Changing a Minibinder Against a Phage Connector Protein, One Mutant at a Time

The target is the head-to-tail connector complex protein, or possibly one domain of it. Proteins of this kind help join the head of a tailed bacterial virus to its tail. The binder is a minibinder of 93 residues. Every structure and every binding outcome described here was computed from predicted models, and nothing was measured in a laboratory.

Target sequence: MSQWDEVVEVYSAVENTDGIYAKRDWTGPVLVLSSRASVQPDRNFEMRSPERDLAQERLHVYLPYTELVDDQHRVKWRGDWYEVDGPPDLWPYGSTRHTHLIIWRAKNG

Starting binder sequence: GDFMRILIVNLKKKDGLYKARLSFEEEDYPEDNWPPLDVAGKTKDELLKNIKKKIEENKDYVLDSVDMIIVNKSPGLDVSEIVEYLEKKFFGQ

The two are predicted to dock like this:
């Protein structure tokens, strides 16, 4: 896919296993992979309401096929942090093998 | 072209040395994988310097660009400067 014109980085939290509950610690996130990608706004989300667009940014990320990303990861793109929304969609076959993520962040900052 | 190209980076600190192994893979070209590049340094800065030197010395035997960099590192090791260099070098930014 020669249209991979963006770069995204995927990070995991450090899990604290000393307590009764596993807790994710995002103060020192661990880089899992860096990838070329296509990043597109969620057209349906942006067309709903201007106030909603101001409160949250939602993006579609298409990257070369990988099974290494899950919904507990966070994505860094152009200096901003996004959460992965739901399990990635995996497309393992054909000439357009890819992984598709929906990612989001709060725009208030 | 259409074949995914991957750089796998293994980074660790052991016995006072920082060590890296850079391995290149191409999807659907399983023959003659490029030999991995092994690099070490006493500091992260020295490791990065030696990584740059090793890549340049082997420029005829490494991929010009990749689509994805997979990072395997020792817990607690901050590798951000090294990965930033590799992104700039291999993503064509």
């Amino acid at each position: 896919m020669s249209q991979w014109d963006e770069v995204v980085e995927v990070y995991s939290a450090v899990e604290n296993t000393d307590g009764i509950y596993a807790k994710r610690d995002w103060t020192g996130p661990v880089l899992v992979l860096s990838s070329r990608a296509s990043v597109q706004p969620d057209r349906n989300f942006e067309m709903r309401s201007p106030e909603r667009d101001l409160a949250q940014e939602r993006l579609h990320v298409y990257l070369p096929y990988t099974e290494l990303v899950d919904d507990q990861h966070r994505v860094k793109w152009r200096g901003d942090w996004y959460e992965v929304d739901g399990p990635p969609d995996l497309w393992p076959y054909g000439s357009t093998r890819h992984t598709h993520l929906i990612i989001w962040r709060a725009k208030n900052g | 072209g259409d074949f995914m190209r991957i750089l796998i980076v293994n980074l660790k600190k052991k016995d006072g040395l920082y060590k890296a192994r850079l391995s290149f893979e191409e999807e659907d070209y399983p023959e003659d994988n490029w030999p991995p590049l092994d690099v070490a340094g006493k500091t992260k800065d020295e490791l990065l310097k030696n990584i740059k030197k090793k890549i340049e010395e082997n420029k005829d035997y490494v991929l010009d660009s990749v689509d994805m960099i997979i990072v395997n590192k020792s817990p607690g090791l901050d590798v951000s400067e090294i990965v930033e260099y590799l992104e700039k070098k291999f993503f064509g930014q």

The modelled site on the target centers on a strand running from Leu31 to Arg36, with Val7 and Glu9 on a neighboring strand. Leu63 and Pro64, then Tyr65, Thr66 and Leu68, form another part of the site, and Met1, Trp4 and Arg97 lie in loops. The surface is mixed: greasy at Val7, Leu31 and Leu68, polar at Ser34 and Ser35, and charged at Glu9, Arg36 and Arg97.

The starting binder met this site with a strand, residues 68 to 71, whose backbone paired with the target's strand, and with a helix that included Val83, Glu87 and Phe91. Two loop residues, Met4 and Glu27, reached Pro64 and Arg97. Each mutant below was made from the running best, which at first was the starting binder.

Trial 1. The mutant was D67N + I69L + E87I. In the binder, the backbone of loop residue Asp67 hydrogen-bonded to the target's Ser35 and Arg36, and the backbone of strand residue Ile69 paired with Ser34. Helix residue Glu87 packed against Ser34 and hydrogen-bonded to it, but lay near Glu9, which has the same charge. The binding call for D67N + I69L + E87I against the target was a large predicted loss, so the starting binder stayed the running best. Asn67 and Leu69 kept the backbone bonds. Ile87 still packed on Ser34 but made no hydrogen bond, and the binder's Val83 lost its contact with Leu31. Losing a polar partner for Ser34 may have contributed, though the three mutations were not separated.

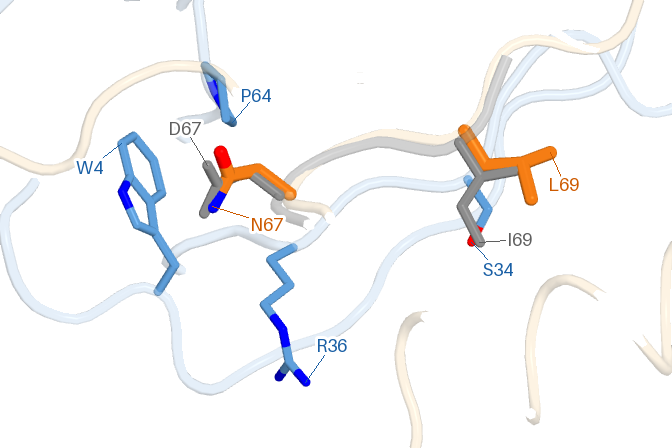
Close-up of D67N and I69L, with the old side chains gray, the new ones orange, and the target's Trp4, Ser34, Arg36 and Pro64 blue. Dashes in these pictures mark polar contacts in a single prediction; the text follows the consensus of the predictions, so the two can differ.

Trial 2. The mutant was I70R, in the binder's strand. Ile70 had packed on the target's Leu68. Predicted affinity for the target after I70R was about unchanged, and the mutation was not carried forward. Arg70 still packed on Leu68, and the backbone of the binder's Val66 gained a hydrogen bond to Arg36. The long carbon chain of arginine probably stood in for isoleucine's greasy surface.

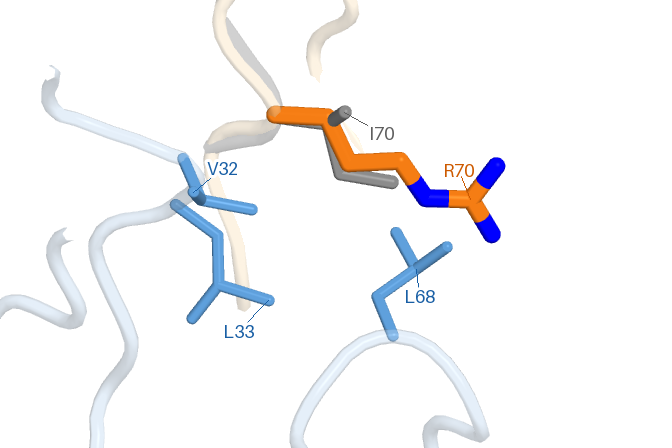
Close-up of I70R with the target's Val32, Leu33 and Leu68.

Trial 3. The mutant was I82V + E87K, both in the binder's helix. Ile82 had no steady contact with the target, while Glu87 bonded to Ser34 near the like-charged Glu9. In terms of predicted binding, I82V + E87K was an improvement over the running best, and both mutations were carried forward. Lys87 formed a salt bridge with Glu9 and kept packing on Ser34; Val82 still touched nothing steadily. Replacing repulsion with attraction is the likely reason, although the binder's Glu84 now lay close to Glu9 with the same charge, and the pair was not tested apart.

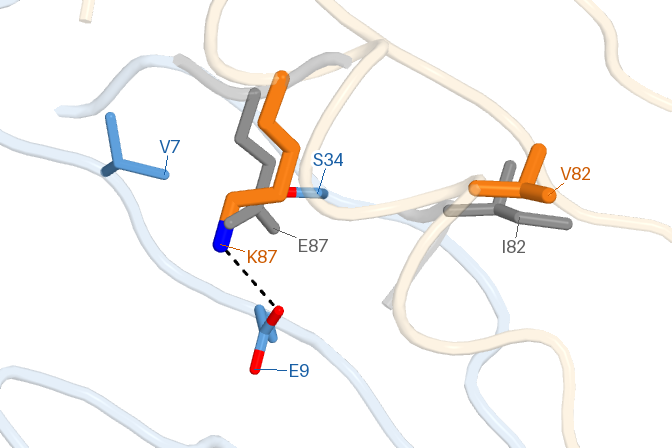
Close-up of E87K and I82V with the target's Val7, Glu9 and Ser34.

Trial 4. The mutant was E27M + I69G + F91Q. Glu27, in a binder loop, had a salt bridge with the target's Arg97; Ile69 paired through its backbone with Ser34; and Phe91, on the helix, packed across Val7, Ser34, Ser35 and Arg36, with its backbone bonded to Arg36. The binding call for E27M + I69G + F91Q against the target was a large predicted loss, and the running best stood. The model gave no trustworthy placement for this mutant, so its new contacts cannot be read. Glycine's flexibility may have disturbed the strand, but nothing here isolates it.

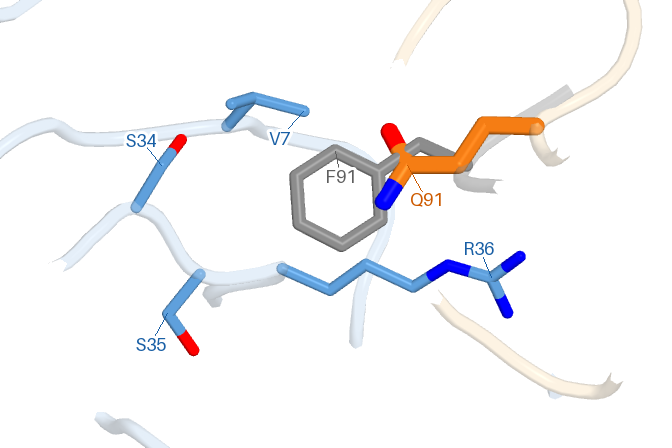
Close-up of F91Q, laid onto the earlier design's pose, with the target's Val7, Ser34, Ser35 and Arg36.

Trial 5. The mutant was E27A, a single mutation in the binder loop whose Glu27 packed on Arg97 and formed a salt bridge with it. Predicted affinity for the target after E27A was reduced, and the running best was kept. Ala27 made no steady contact. With neither a charge nor the length to reach Arg97, alanine probably left that arginine without a partner.

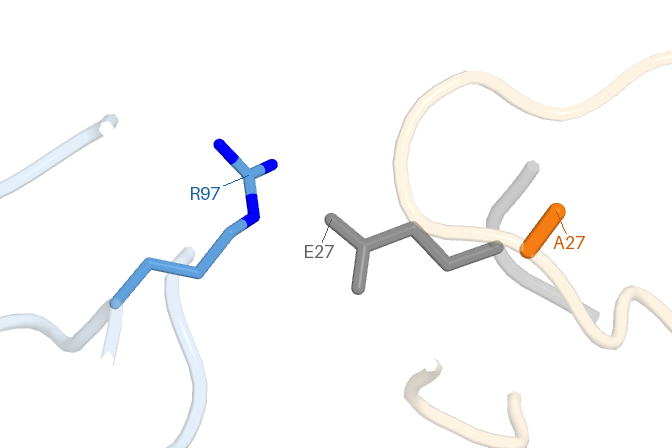
Close-up of E27A with the target's Arg97.

Trial 6. The mutant was I70E + L77D. Ile70 packed on the target's Leu68, and Leu77, in a binder loop, had no steady contact. In terms of predicted binding, I70E + L77D was a step backward from the running best, which did not change. Glu70 still packed on Leu68 and gained a hydrogen bond to Thr66, while Asp77 touched nothing steadily. A backbone bond to Arg36 passed from the binder's residue 91 to residue 90. These contacts do not explain the loss, and the two mutations were not separated.

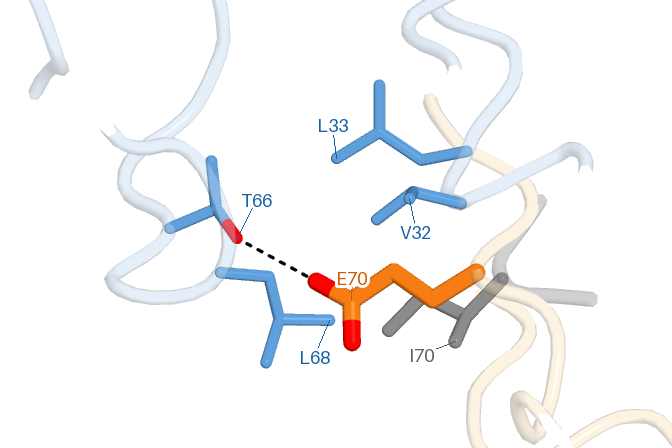
Close-up of I70E with the target's Val32, Leu33, Thr66 and Leu68.

Trial 7. The mutant was M4T, in the binder's first loop, where Met4 packed on the target's Pro64. The binding call for M4T against the target was a predicted gain, and the mutation was carried forward. Thr4 packed on Pro64 as well. The listed contact did not change, so it does not account for the gain; it shows only that a smaller, partly polar side chain was enough to keep it.

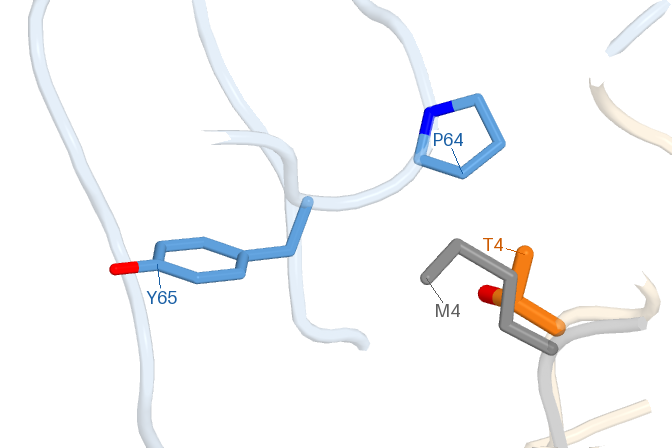
Close-up of M4T with the target's Pro64 and Tyr65.

Trial 8. The mutant was V66A + F90L. Val66, in a binder loop, made only a slight contact with the target's Arg36, and Phe90, on the helix, had none that was steady. Predicted affinity for the target after V66A + F90L was about unchanged, and neither mutation was kept. Ala66 had the same slight contact and Leu90 had none, which fits positions where the side chain adds little to the interface.

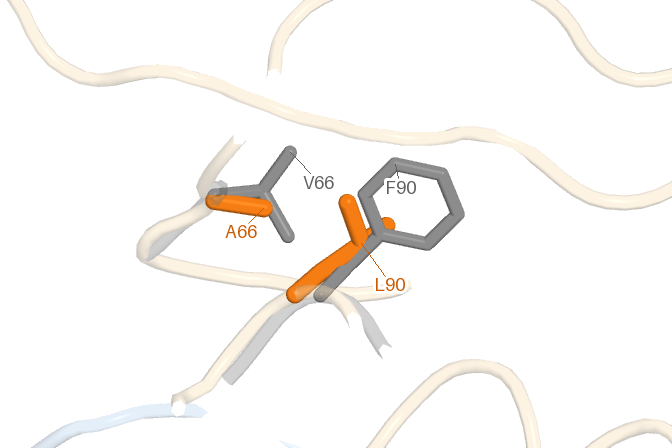
Close-up of V66A and F90L, with no target residue close enough to be drawn.

Trial 9. The mutant was S23A + W34Y + F91E. Ser23, in a binder strand, and Trp34, in a loop, had no steady contact with the target. Phe91 packed on Val7, Ser34, Ser35 and Arg36. In terms of predicted binding, S23A + W34Y + F91E was an improvement over the running best, and all three mutations were carried forward. Glu91 gave up the packing on Val7 and Arg36 but stayed against both serines, hydrogen-bonding to Ser34 and, through its side chain, to the backbone of Ser35. Its own backbone kept the bond to Arg36. A polar side chain facing two serines is a plausible reason, though the other two mutations may have helped.

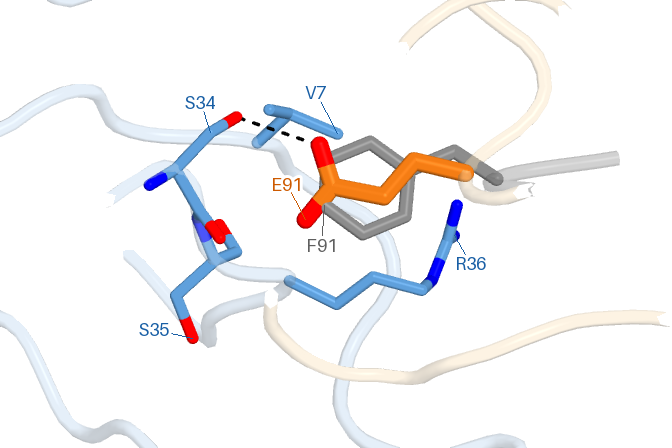
Close-up of F91E with the target's Val7, Ser34, Ser35 and Arg36.

Trial 10. The mutant was F3Y + T4L + Q93E. Thr4 packed on the target's Pro64, while Phe3 and Gln93, near the two ends of the binder, had no steady contact. The binding call for F3Y + T4L + Q93E against the target was a predicted loss, so the running best held. Leu4 still packed on Pro64, Tyr3 grazed Met1, and Glu93 packed on Val7. Placing a charged side chain against greasy Val7 may have been unfavorable, but the mutations were not tested singly.

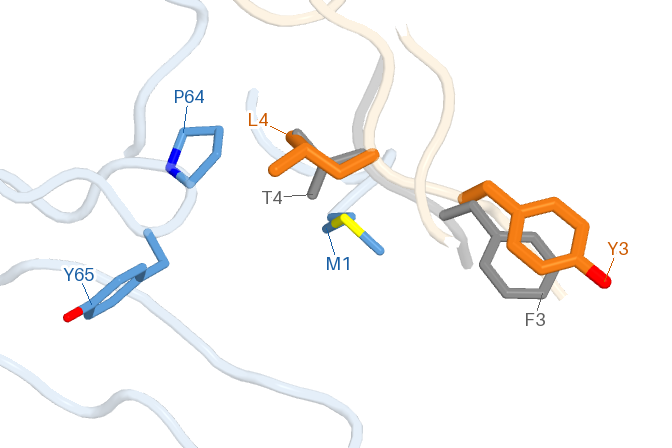
Close-up of T4L and F3Y with the target's Met1, Pro64 and Tyr65.

Trial 11. The mutant was E27M, returning to the binder loop residue that held a salt bridge with the target's Arg97. Predicted affinity for the target after E27M was about unchanged, and Glu27 was retained. Met27 packed on Tyr65 and Arg97, and the binder's Asp67 also came to pack on Arg36. Unlike alanine, methionine is long enough to replace the lost salt bridge with greasy contact, which probably balanced the exchange.

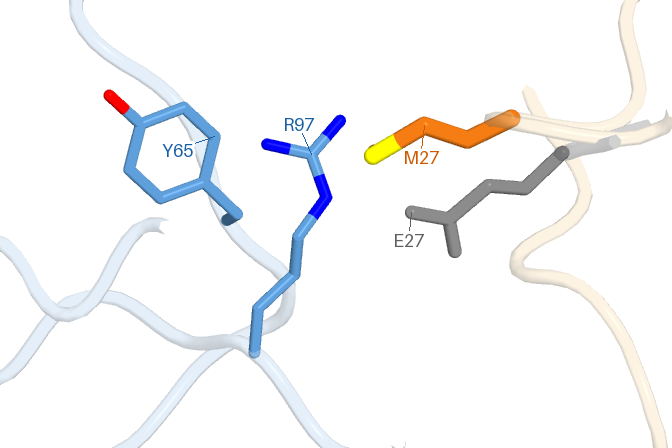
Close-up of E27M with the target's Tyr65 and Arg97.

Trial 12. The mutant was I69M + I70D, two neighbors in the binder's pairing strand. Ile69 bonded backbone to backbone with the target's Ser34, and Ile70 packed on Leu68. In terms of predicted binding, I69M + I70D was a large step backward from the running best, which stayed in place. No reliable placement emerged, so there are no new contacts to describe. A short, charged aspartate is a poor match for greasy Leu68 and may have contributed, but the pair was not separated.

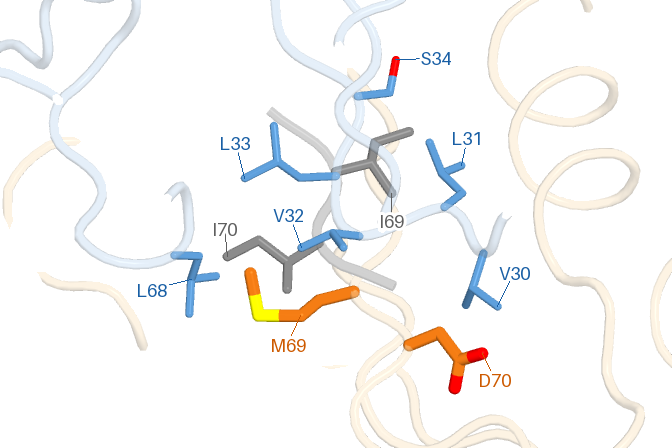
Close-up of I69M and I70D, laid onto the earlier design's pose, with the target's Val30, Leu31, Val32, Leu33, Ser34 and Leu68.

Trial 13. The mutant was D67S + M68W + I70E. Asp67 bonded through its backbone to the target's Ser35 and Arg36, Met68 packed on Ser35, Pro64 and Thr66, and Ile70 packed on Leu68. The binding call for D67S + M68W + I70E against the target was a large predicted loss, and nothing was carried forward. Again the model could not place the binder with confidence. Tryptophan's bulk may not have suited the space methionine had filled, but any of the three could have been responsible.

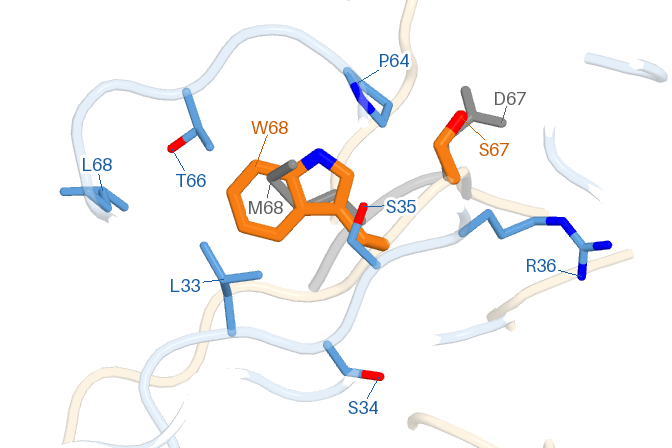
Close-up of M68W and D67S, laid onto the earlier design's pose, with the target's Leu33, Ser34, Ser35, Arg36, Pro64, Thr66 and Leu68.

Trial 14. The mutant was M68S + E91W. Met68 packed on the target's Ser35, Pro64 and Thr66, and Glu91 hydrogen-bonded to Ser34 and Ser35. Predicted affinity for the target after M68S + E91W was greatly reduced, leaving the running best as it was. Ser68 made only faint contact with Leu33, Ser34 and Ser35. Trp91 packed on Val7, Ser34, Ser35 and Arg36, but without the hydrogen bonds. Serine is probably too short to replace methionine's packing, though the two mutations cannot be told apart.

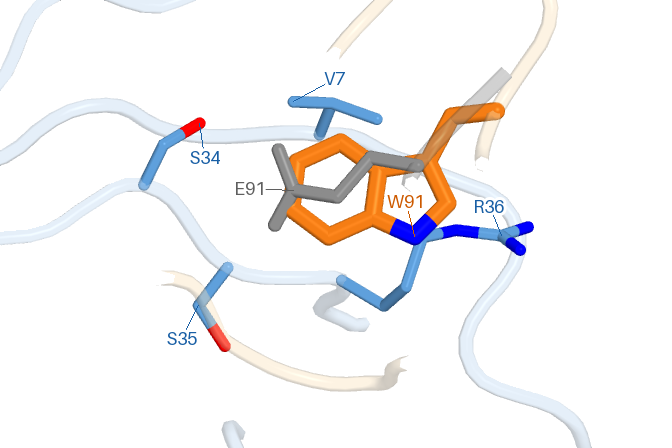
Close-up of E91W with the target's Val7, Ser34, Ser35 and Arg36.

Trial 15. The mutant was D2L, near the start of the binder, where Asp2 only grazed the target's Met1. In terms of predicted binding, D2L was neither a clear gain nor a clear loss relative to the running best, and Asp2 was kept. Leu2 grazed Ser95 instead. One marginal contact replaced another, which fits the result.

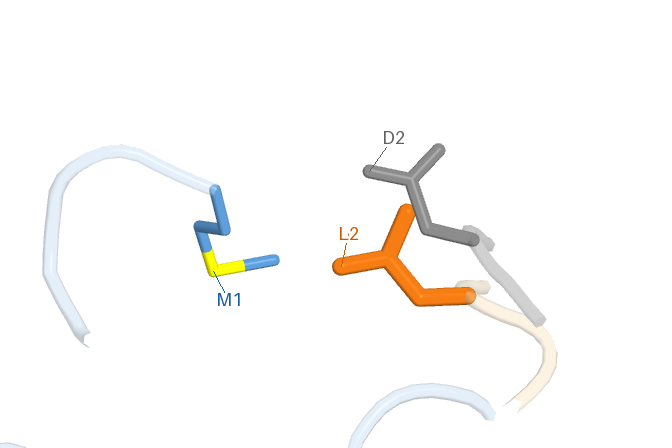
Close-up of D2L with the target's Met1.

Trial 16. The mutant was D2I + I69T + I70V. Asp2 grazed the target's Met1, Ile69 paired through its backbone with Ser34, and Ile70 packed on Leu68. The binding call for D2I + I69T + I70V against the target was a large predicted loss, and the running best remained. The binder had no dependable placement. Since D2L had made little difference, the strand mutations are the likelier source, but the contacts do not show why such modest replacements would cost so much.

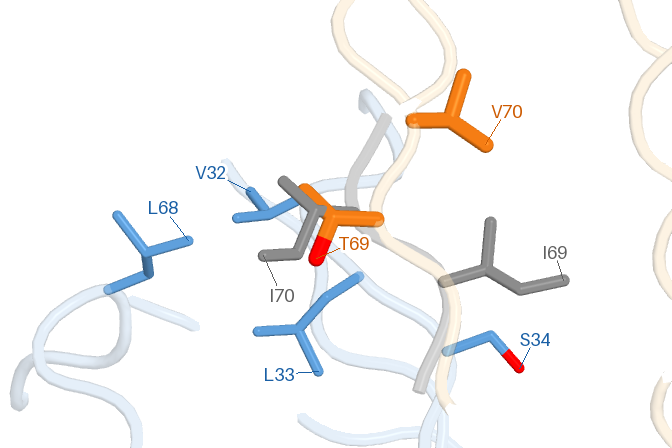
Close-up of I69T and I70V, laid onto the earlier design's pose, with the target's Val32, Leu33, Ser34 and Leu68.

Trial 17. The mutant was E25Y + M68W + E91F. Glu25, in a binder strand, had no steady contact; Met68 packed on the target's Ser35, Pro64 and Thr66; and Glu91 bonded to Ser34 and Ser35. Predicted affinity for the target after E25Y + M68W + E91F was greatly reduced, and none of it was kept. The model once more failed to settle on a placement. Phe91 had been part of earlier running bests, so it is unlikely to explain this alone; the bulky Trp68 is a more plausible cause, but unproven.

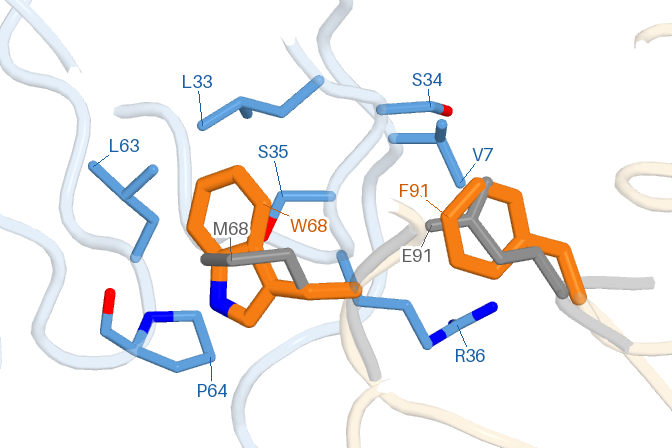
Close-up of M68W and E91F, laid onto the earlier design's pose, with the target's Val7, Leu33, Ser34, Ser35, Arg36, Leu63 and Pro64.

Trial 18. The mutant was D2E + I69Y + K87R. Asp2 grazed the target's Met1, Ile69 paired through its backbone with Ser34, and Lys87 held a salt bridge with Glu9 while packing on Ser34. In terms of predicted binding, D2E + I69Y + K87R was a large step backward from the running best, which was unchanged. No confident arrangement was found. Arginine keeps lysine's positive charge, so charge at 87 does not explain the loss; the larger Tyr69 may have disturbed the strand.

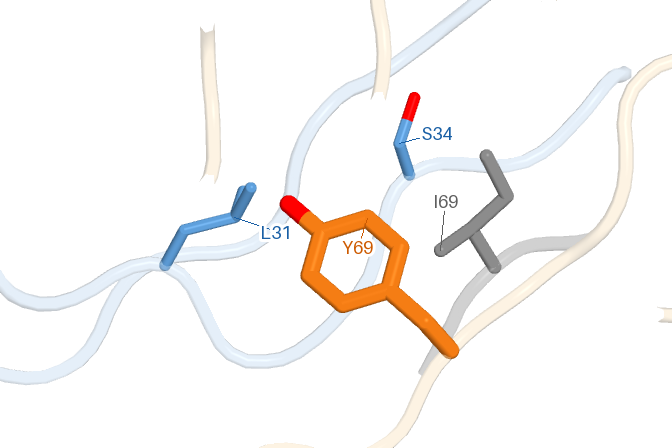
Close-up of I69Y, laid onto the earlier design's pose, with the target's Leu31 and Ser34.

The overall best was the mutant from trial 9, which combined M4T, S23A, W34Y, I82V, E87K and F91E. Its predicted binding was far better than the starting binder's, and its modelled interface was confident.

Final binder sequence: GDFTRILIVNLKKKDGLYKARLAFEEEDYPEDNYPPLDVAGKTKDELLKNIKKKIEENKDYVLDSVDMIIVNKSPGLDVSEVVEYLKKKFEGQ

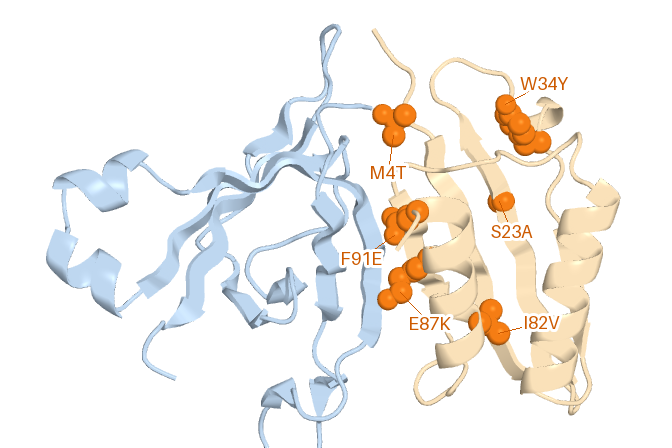
The whole final complex, with the target pale blue, the binder pale orange, and the side chains that differ from the start shown as orange spheres.

What this target wants from a binder, as far as the predictions go, is first a strand that pairs with its own strand from Val32 to Arg36. Binder residues 67, 69 and 71 supply those backbone bonds. Every mutant that changed Ile69 fared far worse, always alongside other mutations, so the predictions favor leaving it alone without proving that it was the cause. Met68 is similar: a long, flexible, greasy side chain suits Ser35, Pro64 and Thr66, while the mutants carrying tryptophan or serine there did badly in company. At 70, facing Leu68, isoleucine was kept and arginine was tolerated, but the mutants with an acidic residue there all lost ground.

On the helix, the predictions favor a positive charge at 87 to meet Glu9, and a polar, acidic side chain at 91 to meet Ser34 and Ser35. At 27, glutamate pairs with Arg97 and methionine can stand in, but alanine is too small. At 4, threonine is enough for Pro64. What the predictions advise against is a negative charge near Glu9, a short side chain opposite Arg97, and several simultaneous changes in the pairing strand.